# Reshaping a nanobody's interface with YebF

The starting design is a nanobody of 118 residues that sits against strands and neighbouring loops of its target, protein YebF from Enterobacterales.

Target sequence: MNKITLGVAGLALALSAGVAQAQQSEQRVVTIANCEQTTATQLSTMVKNDFLQNRIPRWADDKALLGTSTPVVWVNQDQVTQKGSDWVLKLTVRGTKVDKNYTVNVDCKAGKLEYSHPE

Starting nanobody: QVQLQESGGGLVQAGGSLRLSCTTSGFTGSIFNVSWFRQAPGEEREFVGRIFVYDGSTRYADSVKGRFTISRDNAKNTFYLQMNSLKTEDTAVYYCAAMDSRIGRWYWGQGTQVTVSS

Predicted complex (target, then binder):
């Protein structure tokens, strides 16, 4: 009988959306979708996209070093190696100040990848 | 030269524990992808576990999950494999491996023998 009076509570769904934006620390280990069925090309594309969209805009030191949050990035397919579910690739990254390389291990079984510091 | 040296292998009874060490030196870039592998006689080398150096998270093969733990010392040049509840099936030569981020290739230790008796 009193259920009609409860219907308005739903309008307060402007949930506190977790608040203080979590500090996007310079995370070098990243959780990714399982990639056990991937190819070198697909994996290279995924890593480049993750770097450009998710990592470098939030990596303040790397961004300052490169001079931009939108560097040019490429992977030489001849340098991509695989051992089982592990992949190693190198991102060649051209900033406005400097060019750098990142070595990336992709552990497809764990669904994780790890970026080196820029070298 | 990049070098990895395992130690701490030996003979232990089933149900026992053993801690292996991997001492690292000579890396020109950051060390990462620190992993343990093992090889039983007549078998292919198999993955045991990995520590992701930047955040300390770990991954283990299903056969050792819950029994083995990888950690790093405070000086950051030695990695450990703590092996608990050992089984005879854990008998193998254990290798540590890691990558130098500047060179971009794997380096391997010489291995240490672990023998688990019943």
């Amino acid at each position: 009988m009193n259920k009609i009076t409860l219907g308005v509570a739903g309008l307060a769904l402007a949930l506190s959306a977790g608040v203080a934006q979590a500090q996007q620390s310079e995370q070098r280990v990243v959780t990714i979708a399982n990639c056990e069925q991937t190819t070198a090309t697909q994996l290279s594309t995924m890593v480049k996209n993750d770097f450009l969209q998710n990592r470098i805009p939030r990596w303040a030191d790397d961004k300052a070093l490169l001079g931009t949050s939108t560097p040019v990035v490429w992977v030489n397919q001849d340098q991509v190696t695989q051992k089982g579910s592990d992949w190693v690739l190198k991102l060649t990254v051209r900033g406005t100040k400097v060019d750098k390389n990142y070595t990336v291990n992709v552990d497809c079984k764990a669904g994780k990848l790890e970026y080196s510091h820029p070298e | 030269q990049v070098q990895l040296q395992e130690s701490g292998g030996g003979l232990v009874q089933a149900g026992g524990s053993l801690r292996l060490s991997c001492t690292t030196s000579g890396f020109t870039g950051s060390i990462f992808n620190v992993s343990w592998f093992r090889q039983a006689p007549g078998e292919e080398r198999e993955f045991v576990g990995r520590i992701f150096v930047y955040d300390g998270s770990t991954r283990y093969a299903d056969s050792v999950k819950g029994r083995f733990t990888i950690s790093r010392d405070n000086a950051k040049n030695t990695f450990y494999l703590q092996m608990n509840s050992l089984k005879t099936e854990d008998t193998a030569v254990y290798y540590c491996a890691a990558m130098d981020s500047r060179i971009g290739r794997w380096y391997w230790g010489q291995g240490t023998q672990v023998t688990v008796s019943s």

Numbering is sequential along each chain and follows no antibody scheme. All structures and binding effects here come from computation, not experiment.

All three binding loops take part. In CDR1, Phe32 rests on target Thr103 and Glu114. In CDR2, Phe52 lies across target Val29, Asp107, Ala110, Lys112 and Glu114, while Arg50 forms salt bridges with target Asp86 and Asp107. CDR3 reaches target Val88, Thr103 and Glu119.

Every mutation is in the nanobody. Each variant is built on and compared with the reference, the best design so far.

## CDR2 and the neighbouring CDR3 contacts

Tyr54Val + Gly104Thr replaces a tyrosine lying against target Arg28 and His117, and a glycine that grazes target Val88 and Thr103. Predicted binding is impaired. No reliable pose emerges, so lost aromatic packing cannot be separated from added bulk at 104.

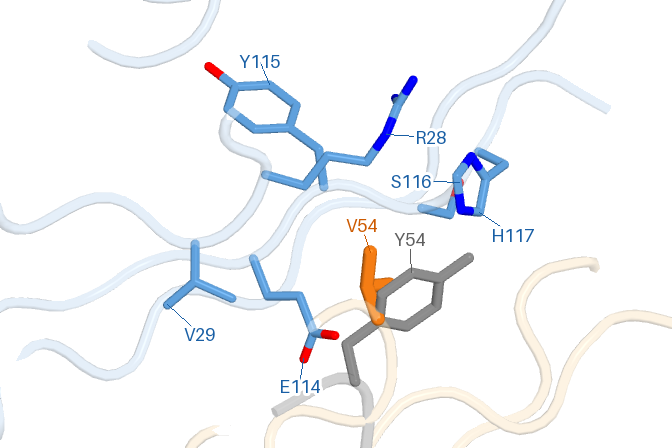
Tyr54Val near target Arg28, Glu114 and His117, with the old side chain gray, the new one orange and target residues blue. Dashes in these pictures mark polar contacts in a single prediction; the text follows the consensus of the predictions, so the two can differ.

Ser57Val + Arg59Tyr changes a serine hydrogen-bonded to target Lys112 and an arginine salt-bridged to target Asp107. This variant is predicted to bind far more tightly and becomes the reference. Tyr59 hydrogen-bonds to target Asp107 and leans on Ala110 and Lys112, while Val57 has no lasting contact. This comparison alone cannot divide the credit.

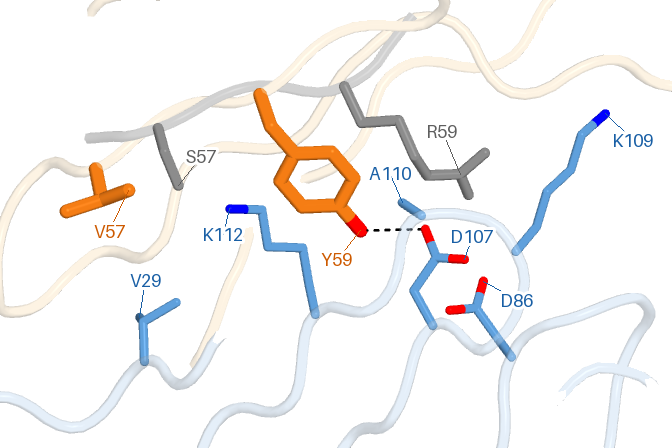
Ser57Val + Arg59Tyr beside target Asp107, Ala110 and Lys112.

Tyr59Asn + Gly104Gln shortens that tyrosine and enlarges the glycine near target Val88. Computed affinity is far lower than the reference's. The binding pose is uncertain, and either mutation could be responsible.

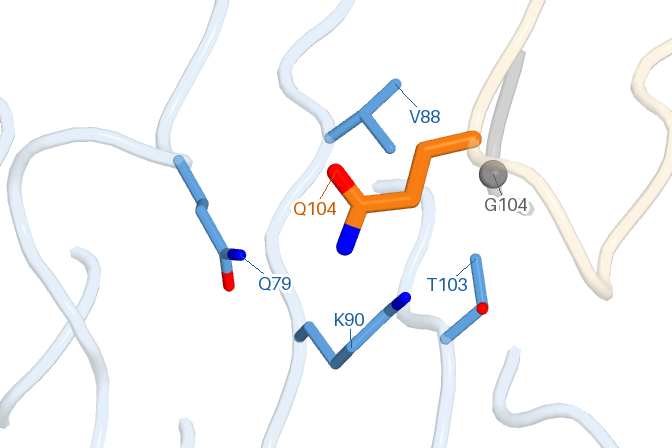
Gly104Gln, overlaid on the earlier pose, near target Val88, Lys90 and Thr103.

Gly104Trp alone puts a large ring where glycine skims target Val88 and Thr103. With it, the nanobody is predicted to rank far below the reference. There is no dependable pose, but this site may lack room or need glycine's flexibility.

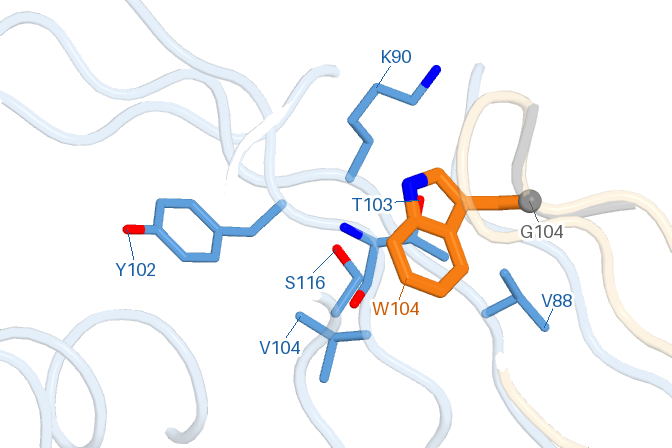
Gly104Trp, overlaid on the earlier pose, near target Val88 and Thr103.

Tyr54Phe + Tyr59Phe removes the hydroxyls from rings contacting target His117 and Asp107, respectively. We would expect much weaker binding than the reference's. The model cannot place this variant with confidence, leaving each hydroxyl's role open.

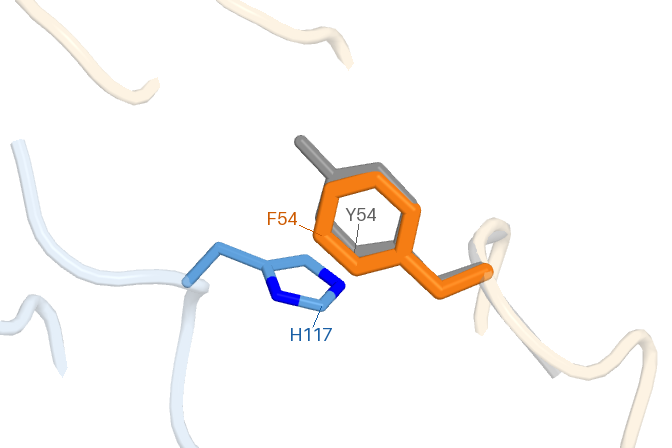
Tyr54Phe, overlaid on the earlier pose, beside target His117.

Tyr59Phe alone removes only the hydroxyl facing target Asp107. Modelled binding is severely impaired. Although the pose is unresolved, this suggests that position 59 needs a polar group that reaches the aspartate.

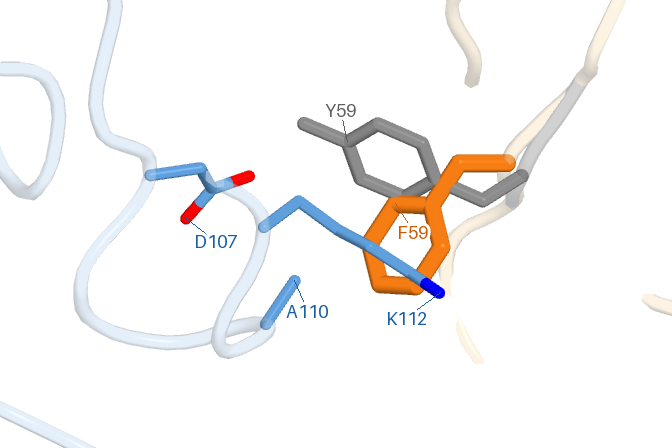
Tyr59Phe, overlaid on the earlier pose, beside target Asp107, Ala110 and Lys112.

Tyr59Leu + Arg102Lys replaces the same tyrosine and an arginine that has a backbone hydrogen bond with target Lys90. The prediction is a far looser binder, with no settled pose. Leucine's side chain cannot hydrogen-bond to the aspartate, though the lysine may also contribute.

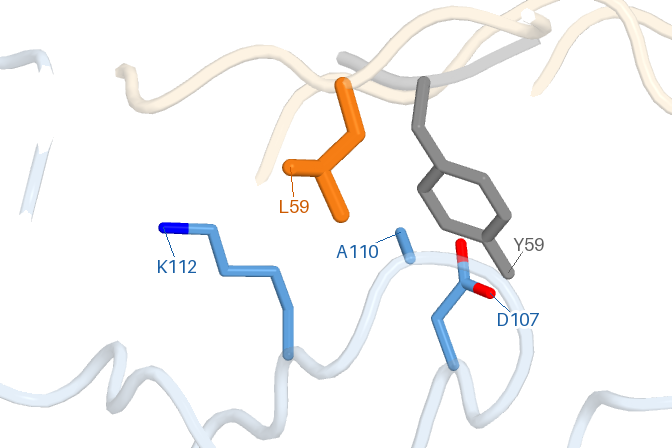
Tyr59Leu beside target Asp107, Ala110 and Lys112.

## Around target Glu114 and His117

Phe32Gly + Asn33Leu removes a ring resting on target Thr103, Glu114, Tyr115 and Ser116, and an amide hydrogen-bonded to target Asn105 and Glu114. Predicted affinity is much lower. No trustworthy pose shows whether the lost packing or the lost hydrogen bonds matter more.

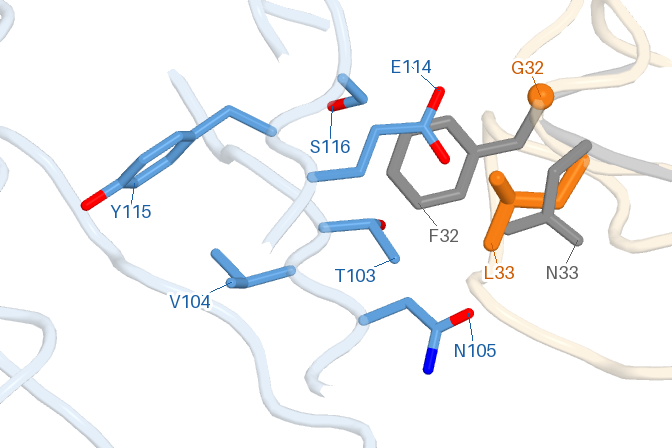
Phe32Gly + Asn33Leu, overlaid on the earlier pose, near target Asn105 and Glu114.

Tyr54His + Arg102Asn alters the residues meeting target His117 and Lys90. The model ranks this binder far below the reference. Both side chains shrink and a positive charge is lost, but without a clear pose the cause is unknown.

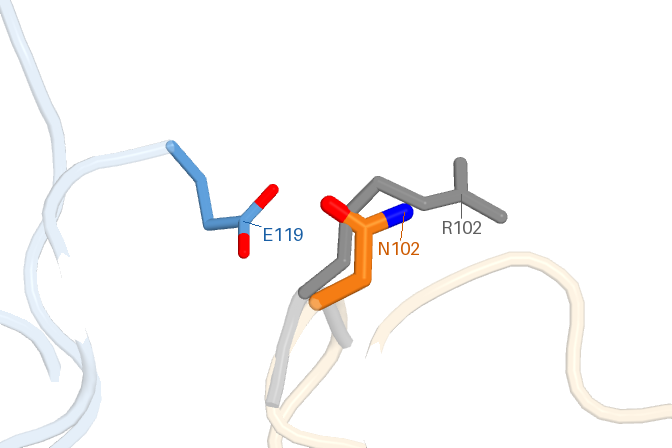
Arg102Asn, overlaid on the earlier pose, near target Glu119.

## The target's aspartate pair and the CDR1 flank

Tyr59Arg restores the starting residue in place of the tyrosine bonded to target Asp107. We would expect stronger binding, and this becomes the reference. The pose shifts, and Arg59 forms salt bridges with target Asp86 and Asp107, which plausibly outweigh repulsion from nearby target Lys109. Only Ser57Val now differs from the start, so it accounts for the net gain so far.

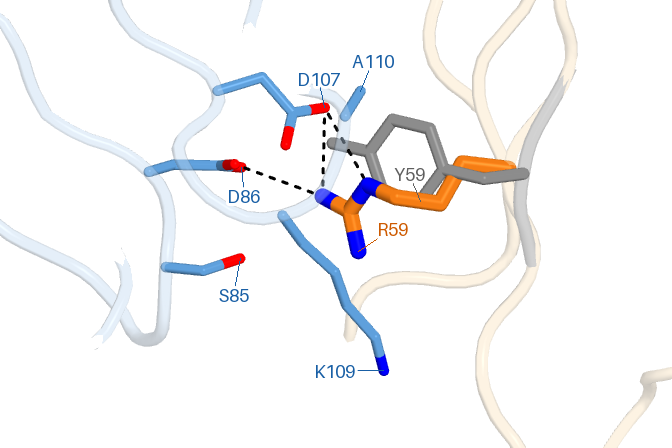
Tyr59Arg near target Asp86, Asp107 and Lys109, with the old binder overlaid on the new pose.

Phe32Tyr + Ser101Glu changes a ring now lying on target Arg28, Val29, Glu114 and Tyr115, and a serine bonded backbone to backbone with target His117. Predicted binding is greatly impaired, and the pose is undetermined. The hydroxyl may fit poorly, or the glutamate may be repelled by the target's acidic residues.

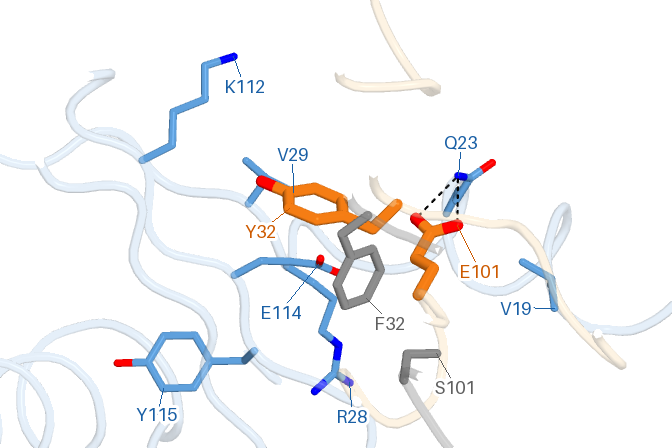
Phe32Tyr + Ser101Glu near target Arg28, Val29 and Glu114.

Ser30Tyr + Arg59Lys replaces a serine with no stable contact and the arginine bridging the target's aspartates. The variant is modelled as binding far more loosely, with no reliable placement. Lysine keeps the charge but lacks arginine's broad hydrogen-bonding head, which may explain the loss, although Tyr30 could also be responsible.

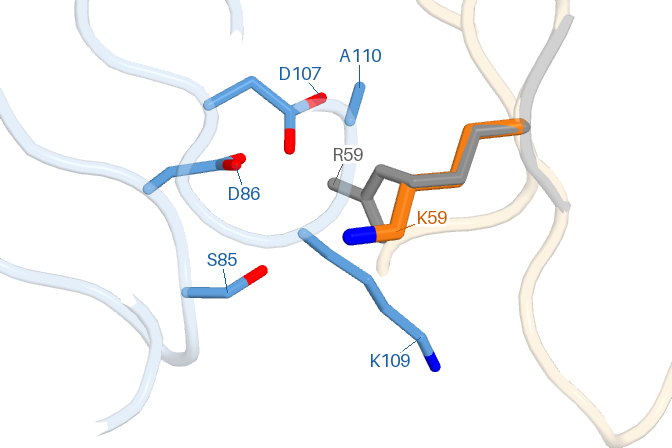
Arg59Lys, overlaid on the earlier pose, near target Asp86 and Asp107.

## CDR1 and CDR3 around target Asn105

Phe32Gly + Trp106Phe removes the ring on target Arg28 and Val29 and shrinks a tryptophan that touches and hydrogen-bonds to target Asn105. Computed affinity is lower. Gly32 makes a backbone hydrogen bond to target Glu114, and Phe106 rests against target Val88 and Asn105. The missing hydrogen bond at 106 is a possible cost, but the contacts do not settle it.

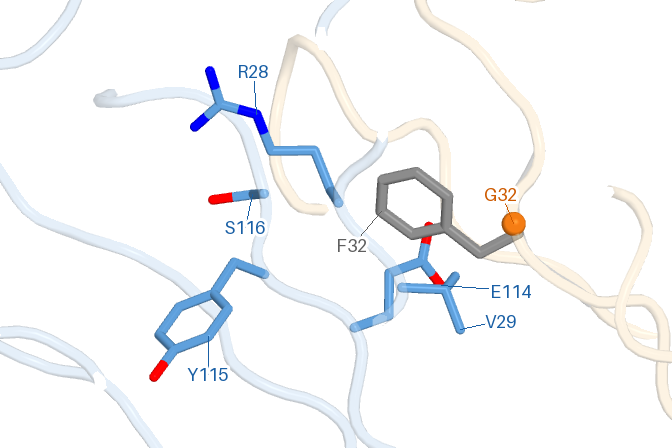
Phe32Gly near target Arg28, Val29 and Glu114.

Met99Thr + Trp106Leu shortens a methionine lying on target Thr103 and Ser116, along with the tryptophan on target Asn105. The binder is predicted to rank about level with the reference, which stays. Thr99 only brushes target Asn105, and Leu106 has no steady partner. The pose shifts, moving binder Phe32 onto target Asn105, Lys112 and Leu113, which may compensate.

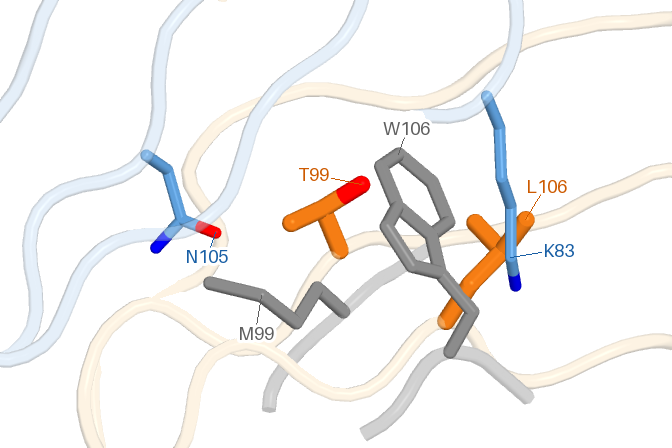
Met99Thr + Trp106Leu near target Lys83 and Asn105, with the old binder overlaid on the new pose.

Phe32Gly + Met99Ala trims both the ring on target Val29 and the methionine on target Thr103. We would expect far weaker binding. Gly32 and Ala99 make only glancing contacts, and binder Phe52 leaves target Glu114, suggesting that too much packing is lost at once.

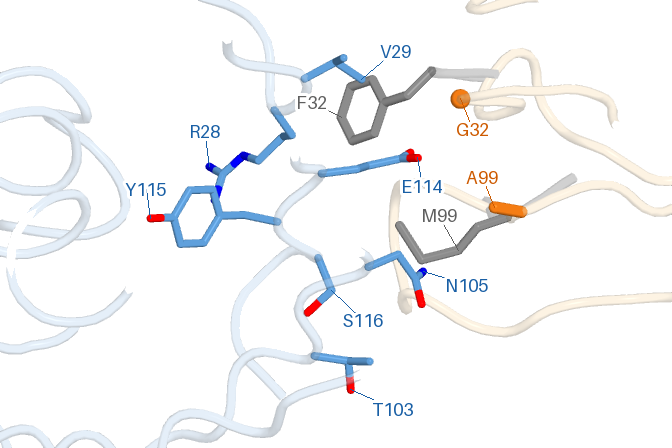
Phe32Gly + Met99Ala near target Val29, Thr103 and Glu114.

Phe32Gly + Trp106Tyr removes the same ring and swaps the tryptophan on target Asn105 for tyrosine. Predicted binding is improved, and both mutations enter the reference. Gly32 and Tyr106 scarcely touch the target, but binder Tyr54 gains a hydrogen bond to target Gln27, and binder Val57 settles against target Lys112. Only a hydroxyl separates this variant from Phe32Gly + Trp106Phe, so that group appears to matter, though its direct contacts do not show why.

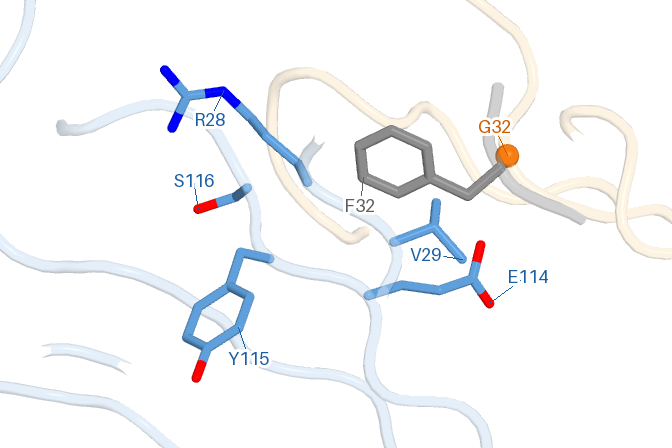
Phe32Gly beside target Val29, Glu114 and Tyr115.

## Target Gln27 and the stretch from Glu114 to His117

Tyr54Arg + Arg102His replaces the tyrosine on target Gln27 and an arginine that now lies against target His117, their backbones hydrogen-bonded. The prediction is much looser binding. Arg54 contacts target Gln23 instead, while His102 still touches target His117 but loses the backbone bond. Either lost hydrogen bond could contribute.

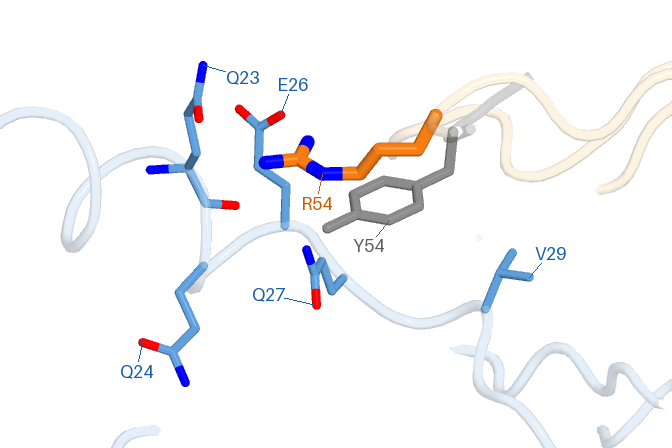
Tyr54Arg near target Gln23 and Gln27.

Gly32Leu + Ser101Leu enlarges residues in faint contact with target Glu114 and with target Tyr115 to His117, respectively. Modelled affinity is far lower. Leu32 meets target Glu114 and Leu101 meets target Arg28 and His117, but the pose shifts. Binder Tyr54 loses its bond to target Gln27 and binder Val57 leaves target Lys112, so the new packing may displace more useful contacts.

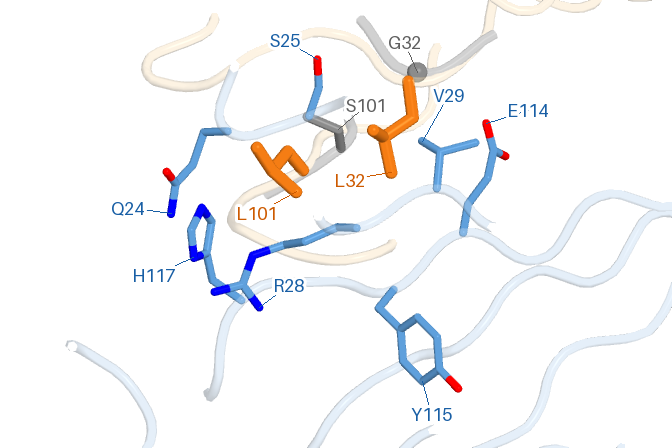
Gly32Leu + Ser101Leu near target Arg28, Glu114 and His117.

Met99Tyr replaces a methionine now resting on target Asn105 and Glu114. With it, the binder is predicted to rank far below the reference. Tyr99 keeps both contacts and adds a hydrogen bond to the backbone of target Glu114, but binder Gly104 loses its backbone bond to target Asn105. The rigid ring may disturb how CDR3 sits.

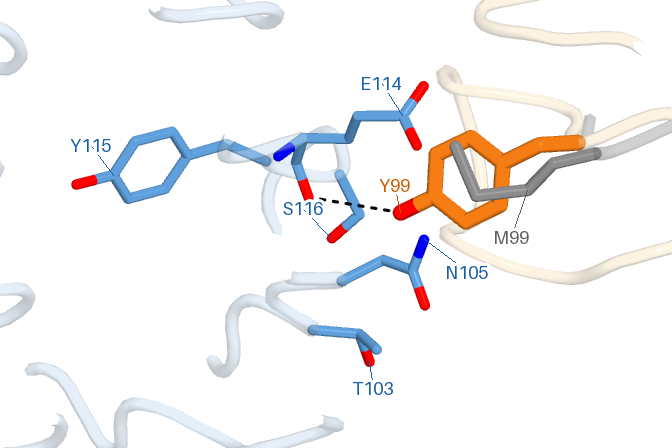
Met99Tyr near target Asn105 and Glu114.

## The whole interface

The best design overall is Phe32Gly + Ser57Val + Trp106Tyr. It has a confidently modelled interface and is predicted to bind far better than the start.

Final nanobody: QVQLQESGGGLVQAGGSLRLSCTTSGFTGSIGNVSWFRQAPGEEREFVGRIFVYDGVTRYADSVKGRFTISRDNAKNTFYLQMNSLKTEDTAVYYCAAMDSRIGRYYWGQGTQVTVSS

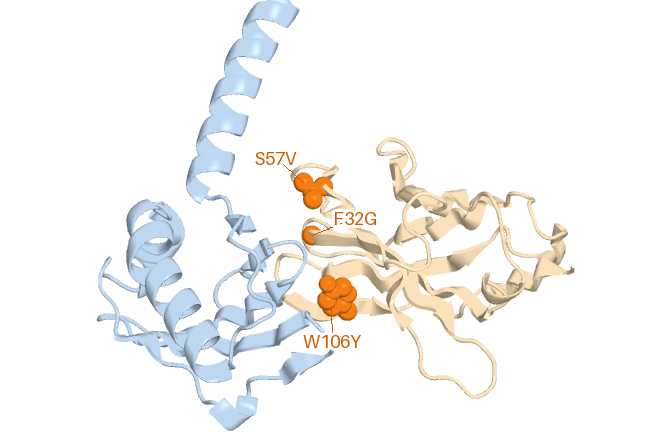
The final complex, with the target pale blue, the binder pale orange and side chains that differ from the start as orange spheres.

The predictions favor an interface built around CDR2. Binder Arg50 and Arg59 pair with target Asp86 and Asp107, and binder Phe52 covers the adjacent surface. Valine is preferred over serine at 57, where it joins binder Asp55 around target Lys112. Binder Tyr54 and Asn33 supply hydrogen bonds to target Gln27 and Glu114, although neither is tested alone.

In CDR3, the predictions favor a flexible methionine over tyrosine at 99, glycine at 104, and intact backbone bonds to target Asn105 and His117. Glycine at 32 comes out ahead only when paired with tyrosine at 106.

They argue against purely hydrophobic side chains at 59, bulk at 104, and trimming 32 and 99 together or enlarging 32 and 101 together. An added contact deserves caution when it comes at the expense of existing hydrogen bonds.